Side-chain changes in a minibinder against an SCP domain-containing protein

The target was an SCP domain-containing protein from the willistoni subgroup of fruit flies, and the sequence used may be just one domain of it. Its binding site combined several strands with the surrounding loops and a little helix.

Target sequence: MIPGVFASVEEDILNEHNRLRRLHRSPDLQLVPYVPDQVHSAANNITEEDKEPPYVRDFPLSVCKTLGDPVKCVQQWYDGVKDYDFDNPGFSDETKYFTALIWKASNHVAVLTKTNQISKNKYVFAFYHPLGNIDGKFKENVPRLNG

Starting binder, 68 residues: SLADNLESFLSAADYEEMSAMQLEIFREMILGFLIVFRRKHSEEEFRELLERLSGLLKKFLEAYEAKR

Co-folded model of the target and the binder:
Amino acid sequence: MIPGVFASVEEDILNEHNRLRRLHRSPDLQLVPYVPDQVHSAANNITEEDKEPPYVRDFPLSVCKTLGDPVKCVQQWYDGVKDYDFDNPGFSDETKYFTALIWKASNHVAVLTKTNQISKNKYVFAFYHPLGNIDGKFKENVPRLNG
Amino acid sequence: SLADNLESFLSAADYEEMSAMQLEIFREMILGFLIVFRRKHSEEEFRELLERLSGLLKKFLEAYEAKR
């Protein structure tokens, strides 16, 4: 494989994260070189069940189901920006993936893609470190659009 | 570099706010960095990495052991 000619889907997903983070002046993320077994297990279970589980604040995993381009999942997570109130920052189900994506203090991401072999639904997962969506820290970690 | 990447990964953590489950996940990520580094570098370079990061690794291990 010639580097830089055929980026992995994980690098493409990372690059889209970083494009969006720059719009908010959040520092770039880096990929972790190894996805923890617990993240793999959660991803496998979600993919096999073929539905998004309830969000778990202590193990926050961003999840997207698609039949199309996995990189578009990042844009789908970002769509929460439309519902986010920068003047009244905080957690909500409508914006949780957006705020996790932008979270200024996060500097690494574990990315997985999985496919359900029956439905052919593709799943994209992101797990961020340090964890985002911490109550009381939204104002400092979710900056407005760069302006 | 992979060494700089691991250093920033370790430096960002606030272990006092992490649950036991979060510390175990973090431990797996640290081991992954070390395994990848060991595969790509000499034994001498690996020892130098461990020396460089010893303070950060000690802080992690103390937090990990405290919550086991």

Every structure and outcome here was computed rather than measured, so anything said about binding is a prediction.

At the start, the binder's first helix lay against target Gln30, Val32, Asn107, His108, His129 and Pro130. Its second helix covered the target's Val32 to Gln38 stretch and reached Asp58, Phe59, Phe127, His129 and Leu131. Each variant was made from the best binder so far, the incumbent, and compared with it.

1. If you changed serine 19 to threonine and phenylalanine 33 to aspartate, predicted binding went down. Binder Ser19, in a loop, had hydrogen-bonded to target Asp58, while Phe33 on the second helix had rested against target Val32 and Pro33. The variant could not be placed reliably. A carboxylate probably suited that nonpolar patch poorly, though the threonine may have contributed. The starting design remained the incumbent.

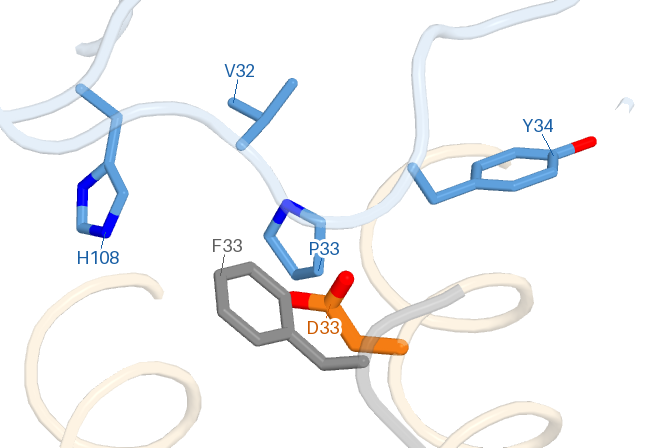
Phenylalanine 33 to aspartate, with the old side chain in gray, the new one in orange, and target Val32, Pro33, Tyr34 and His108 in blue. Throughout, dashed lines are the polar contacts of just the one model drawn; a bond that most other predictions lack is treated as absent in the text.

2. With glycine 32 to tyrosine and phenylalanine 33 to isoleucine, the binder was predicted to hold the target about as tightly. Its pose, however, was different. Binder Gly32 had only grazed target Pro33 and Tyr34, whereas the tyrosine lay against target Phe59, Pro60 and Leu131, and Ile33 had no lasting partner. New packing may have offset what was lost. Neither change was kept.

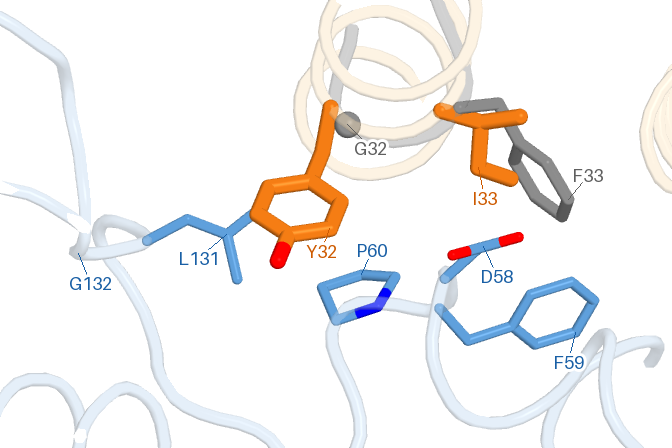
Glycine 32 to tyrosine and phenylalanine 33 to isoleucine near target Phe59, Pro60 and Leu131, with the old binder laid onto the new pose.

3. Basically, valine 36 to methionine left modelled binding about where it was. Both side chains reached from the second helix to target Pro33. Elsewhere, binder Asn5 and Ser8 gained hydrogen bonds to target Gln30 and Asn107, but Gln22 lost one to target Asp58 and Met29 left target Phe127. These trades may have cancelled out, and valine stayed.

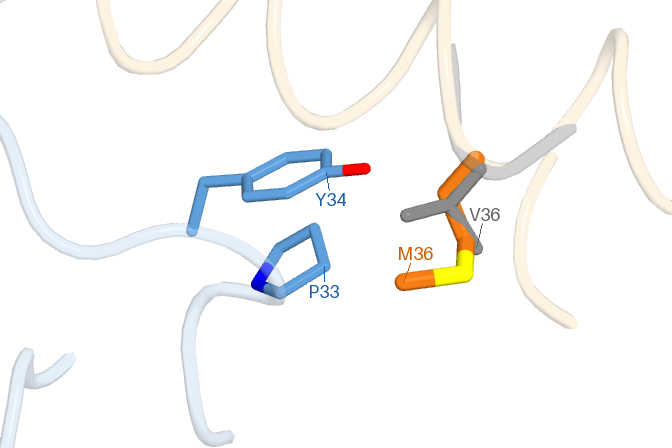
Valine 36 to methionine beside target Pro33 and Tyr34.

4. Predicted binding after asparagine 5 to glutamine and phenylalanine 9 to tyrosine: reduced. On the first helix, Asn5 had touched target Gln30 and hydrogen-bonded to His108, while Phe9 had sat among target Val32, His108 and His129. No dependable pose emerged for the variant. Both replacements were longer, so crowding was plausible, but neither could be blamed individually. Both were dropped.

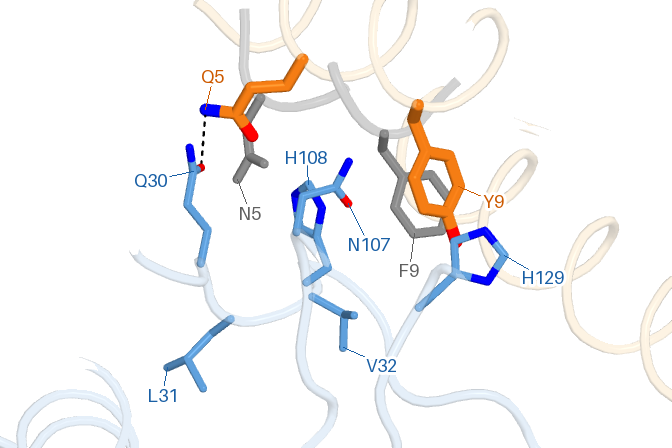
Asparagine 5 to glutamine and phenylalanine 9 to tyrosine, with target Gln30, Val32, His108 and His129.

5. Checked in silico, isoleucine 25 to lysine looked like a large downgrade in predicted binding. Ile25, on the second helix, had nestled among target Pro36, Gln38, Phe59 and Phe127, and the lysine variant found no convincing placement. Burying a charge among rings means stripping away its water with little compensation, which was the likely problem. Isoleucine was retained.

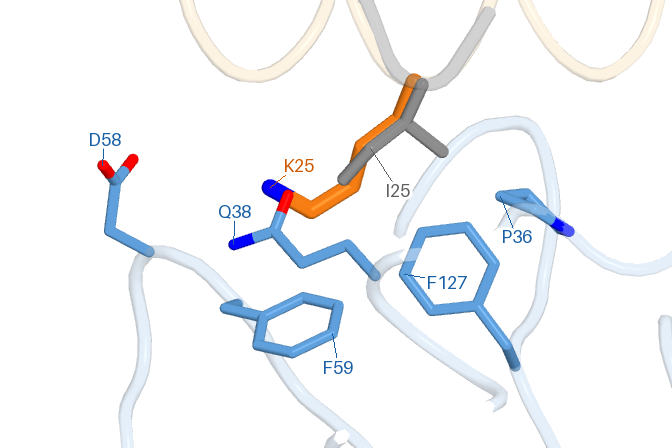
Isoleucine 25 to lysine, with target Pro36, Gln38, Phe59 and Phe127.

6. If you changed valine 36 to isoleucine, computed binding more or less stayed put. The side chain still met target Pro33, and binder Met29 picked up target Val32. Together with the methionine result, this suggested that extra nonpolar bulk at position 36 was tolerated but bought little. The incumbent stood.

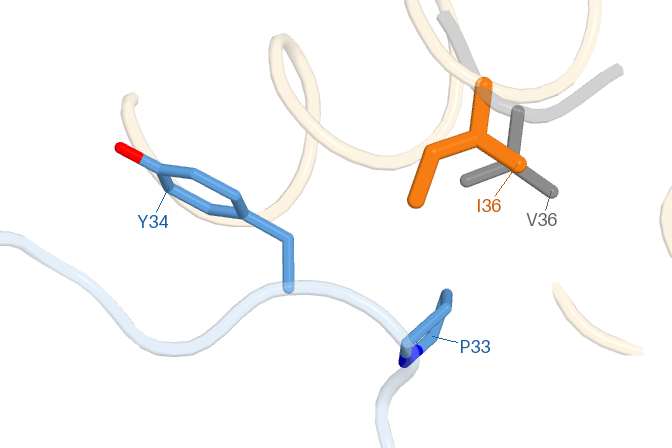
Valine 36 to isoleucine next to target Pro33 and Tyr34.

7. With phenylalanine 26 to valine and glutamate 28 to isoleucine, the binder was predicted to bind far more tightly. Both positions lay on the second helix. Val26 kept the phenylalanine's contact with target His129. Glu28 had touched target Pro36 and hydrogen-bonded to the backbone of Asp37, close to that residue's own negative charge, whereas Ile28 packed against target Tyr34 and Pro36. Binder Gln22 lost a hydrogen bond to target Asp58. Trading repulsion for nonpolar packing was a plausible source of the gain, although neither change was tested alone. This variant became the incumbent.

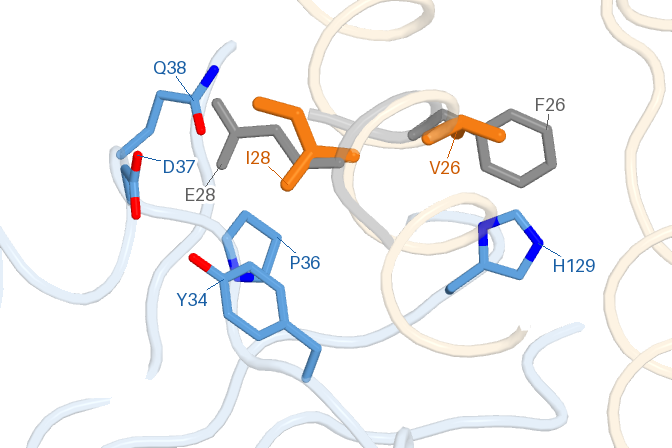
Phenylalanine 26 to valine and glutamate 28 to isoleucine, with target Tyr34, Pro36, Asp37 and His129.

8. Basically, alanine 12 to serine pushed predicted binding downward. This first-helix position touched target Pro130 either way, and binder Ala13 now joined it, so the contacts did not explain the drop. Serine's polarity or its weaker preference for helices may have mattered. Alanine stayed.

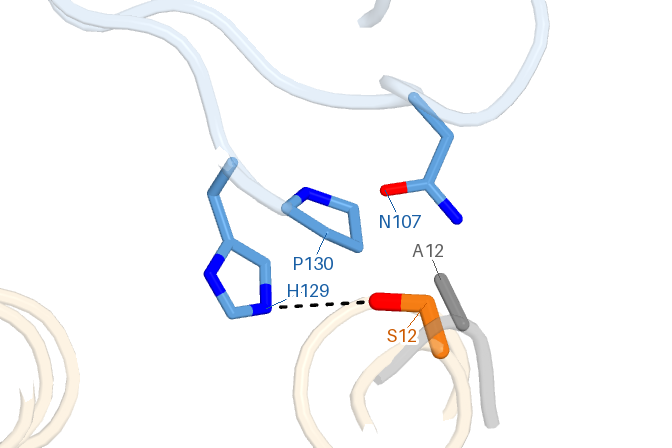
Alanine 12 to serine near target Asn107, His129 and Pro130.

9. Modelled binding after phenylalanine 9 to leucine: reduced. Leucine kept the packing against target His108 and His129 and the backbone hydrogen bond to His129, but no longer reached Val32. Binder Met29 gained contacts with target Val32 and His129, and Asn5 swapped its side-chain hydrogen bond to target His108 for a backbone one. The broad ring apparently filled this space better, and it was retained.

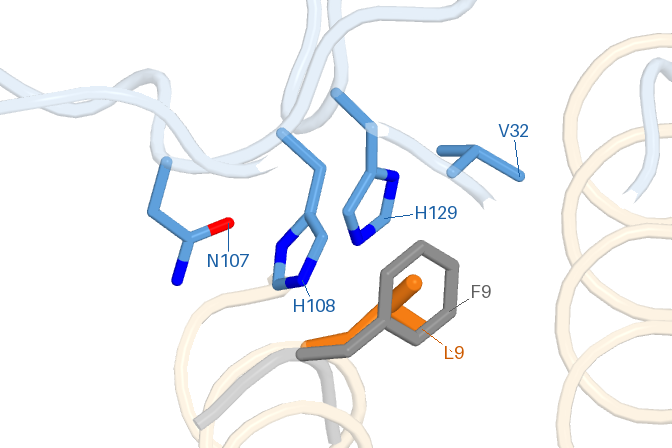
Phenylalanine 9 to leucine among target Val32, Asn107, His108 and His129.

10. Checked computationally, arginine 39 to proline looked like a major downgrade. Neither residue made a persistent contact with the target, so the interface offered no direct explanation. Proline lacks the backbone amide hydrogen that a helix relies on, and it probably disturbed the second helix, which carried much of the binding surface. The change was discarded.

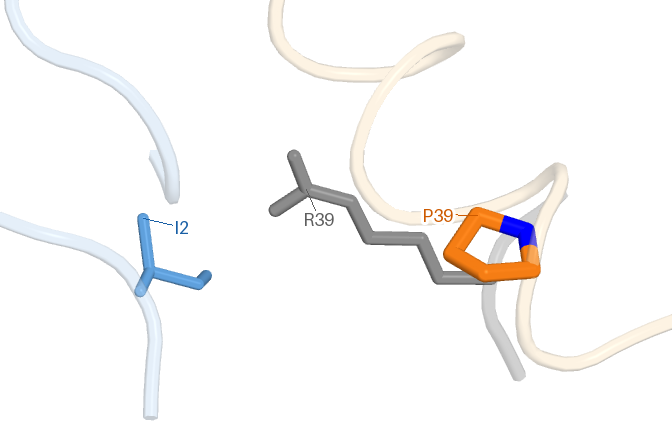
Arginine 39 to proline, shown with target Ile2.

11. If you changed isoleucine 25 to phenylalanine and glycine 32 to leucine, predicted binding fell steeply. There was no trustworthy pose to inspect. A rigid ring may have overfilled the space between target Pro36, Gln38, Phe59 and Phe127, or leucine may have crowded target Pro33 and Tyr34, which glycine had merely brushed. The paired changes left that question open, and neither was kept.

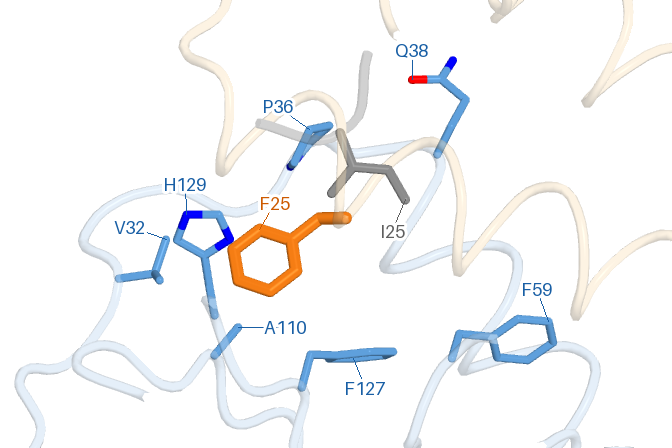
Isoleucine 25 to phenylalanine, with target residues including Pro36, Gln38, Phe59 and Phe127.

12. With asparagine 5 to serine, the modelled binder appeared to bind more tightly. Asn5 had leaned on target Gln30 and hydrogen-bonded to His108. Ser5 hydrogen-bonded to both and also made a backbone hydrogen bond to target His108. The short hydroxyl side chain seemingly let the first helix meet these polar strand residues with better geometry. This variant became the incumbent, carrying Val26 and Ile28 with it.

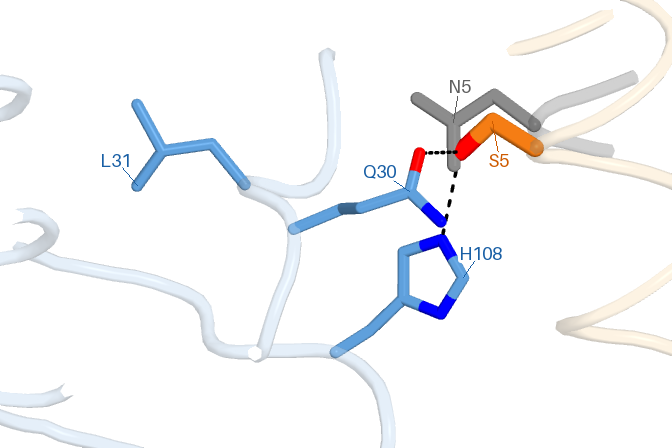
Asparagine 5 to serine beside target Gln30, Leu31 and His108.

13. Basically, isoleucine 28 to tryptophan and methionine 29 to serine pushed computed binding sharply downward. Ile28 had covered target Tyr34 and Pro36, and Met29 had met target Pro36 and Phe127. The binder adopted another pose, with Trp28 against target Val32, Ala110 and Phe127 and Ser29 against target Gln38. Adding bulk at one position while removing it next door may have forced a poorer arrangement. Both changes were dropped.

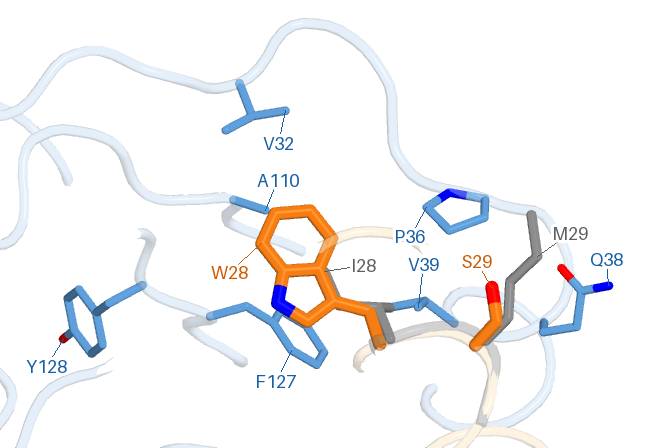
Isoleucine 28 to tryptophan and methionine 29 to serine near target Val32, Gln38, Ala110 and Phe127, with the old binder overlaid on the new pose.

14. Predicted binding after phenylalanine 9 to histidine and alanine 12 to tyrosine: greatly reduced. The variant's position on the target was uncertain. Histidine put a smaller, more polar ring where phenylalanine had met target Val32, His108 and His129, and tyrosine added considerable bulk where alanine had met target Pro130. Either could have unseated the first helix, and the incumbent stood.

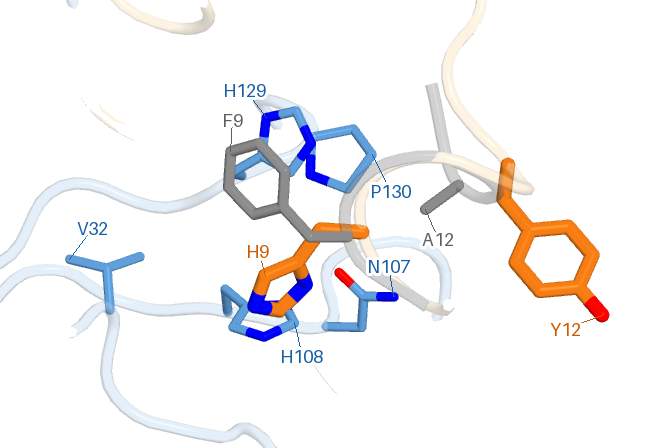
Phenylalanine 9 to histidine and alanine 12 to tyrosine, laid onto the earlier design's pose, with target Val32, His108, His129 and Pro130.

15. Checked in silico again, now alongside Ser5, phenylalanine 9 to leucine looked like a downgrade in predicted binding. Leucine touched target His108 and His129 but lost both Val32 and the backbone hydrogen bond to His129. Binder Met29 gained a contact with target His129. Seeing a decline in two backgrounds strengthened the case for phenylalanine, which stayed.

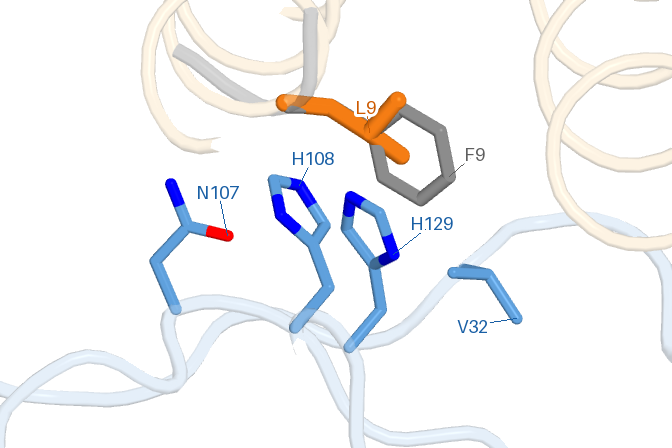
Phenylalanine 9 to leucine, with target Val32, Asn107, His108 and His129.

16. If you changed phenylalanine 33 to alanine, modelled binding went down. Alanine still touched target Pro33, but the binder shifted. Its Leu2 and Leu6 moved onto that proline and Ser8 hydrogen-bonded to target Gln30, while Ser5 lost its hydrogen bonds to target Gln30 and His108. The ring may have served as a spacer that kept the first helix aligned. The change was not kept.

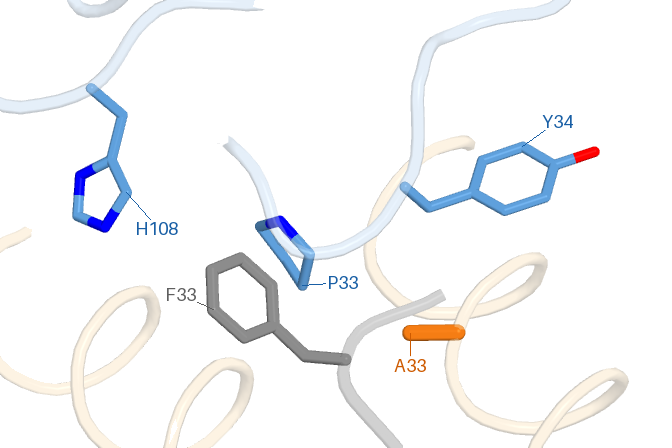
Phenylalanine 33 to alanine near target Pro33, Tyr34 and His108.

17. With phenylalanine 33 to tyrosine, the binder was predicted to bind far less tightly. Tyrosine kept the packing against target Pro33 and even added a hydrogen bond to target His108, so the contacts alone did not account for the loss. Perhaps accommodating the hydroxyl cost more in desolvation or strain than the bond returned. Phenylalanine stayed.

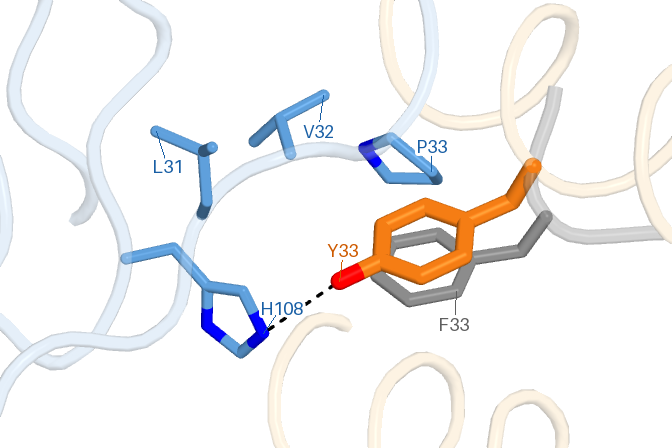
Phenylalanine 33 to tyrosine, with target Leu31, Val32, Pro33 and His108.

18. Basically, methionine 29 to phenylalanine pushed predicted binding upward. The ring preserved methionine's contacts with target Pro36 and Phe127 and extended to Val32 and Ala110, while binder Leu2 gained a contact with target Pro33. A broader, less flexible side chain probably covered this hydrophobic patch more completely. The variant became the incumbent.

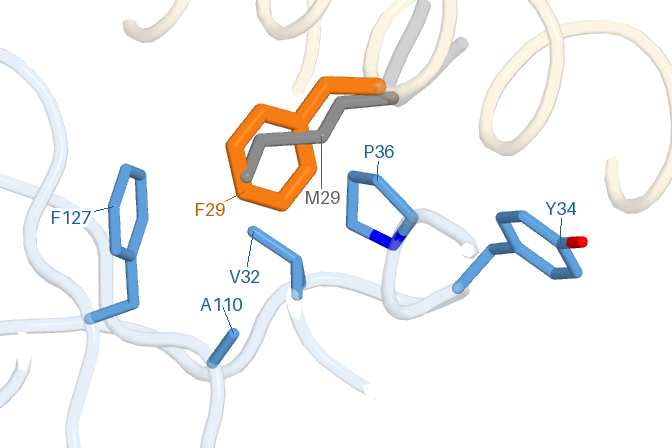
Methionine 29 to phenylalanine among target Val32, Pro36, Ala110 and Phe127.

The best design overall was variant 18, which combined asparagine 5 to serine, phenylalanine 26 to valine, glutamate 28 to isoleucine and methionine 29 to phenylalanine. Its predicted binding was far better than that of the start, and its interface was modelled with confidence.

Final sequence: SLADSLESFLSAADYEEMSAMQLEIVRIFILGFLIVFRRKHSEEEFRELLERLSGLLKKFLEAYEAKR

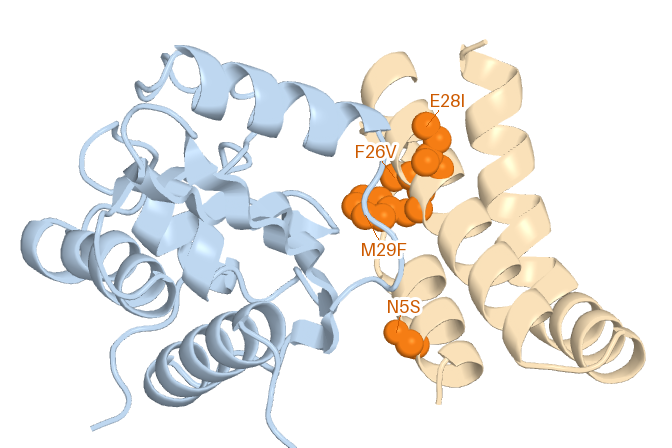
The whole final complex, with the target in pale blue, the binder in pale orange, and side chains that differ from the start as orange spheres.

Overall, the predictions favored a nonpolar face on the binder's second helix. Ile25 sat among target Pro36, Gln38, Phe59 and Phe127, and Phe29 spanned target Val32, Pro36, Ala110 and Phe127. Ile28, against target Tyr34 and Pro36, and Val26, against target His129, were favored as a pair. Beside target Pro33, phenylalanine at position 33 beat both alanine and tyrosine, while position 36 accepted valine, isoleucine or methionine about equally.

On the first helix, they favored a small hydrogen-bonding serine at position 5 for target Gln30 and His108, phenylalanine at 9 against target His108 and His129, and alanine at 12 against target Pro130.

They argued against lysine at binder position 25, leucine at 9, serine at 12 and proline at 39 within the helix. Less certainly, because these came in paired changes, they also argued against acidic side chains at 28 or 33, large rings at 12, 25 or 28, and a small polar residue at 29.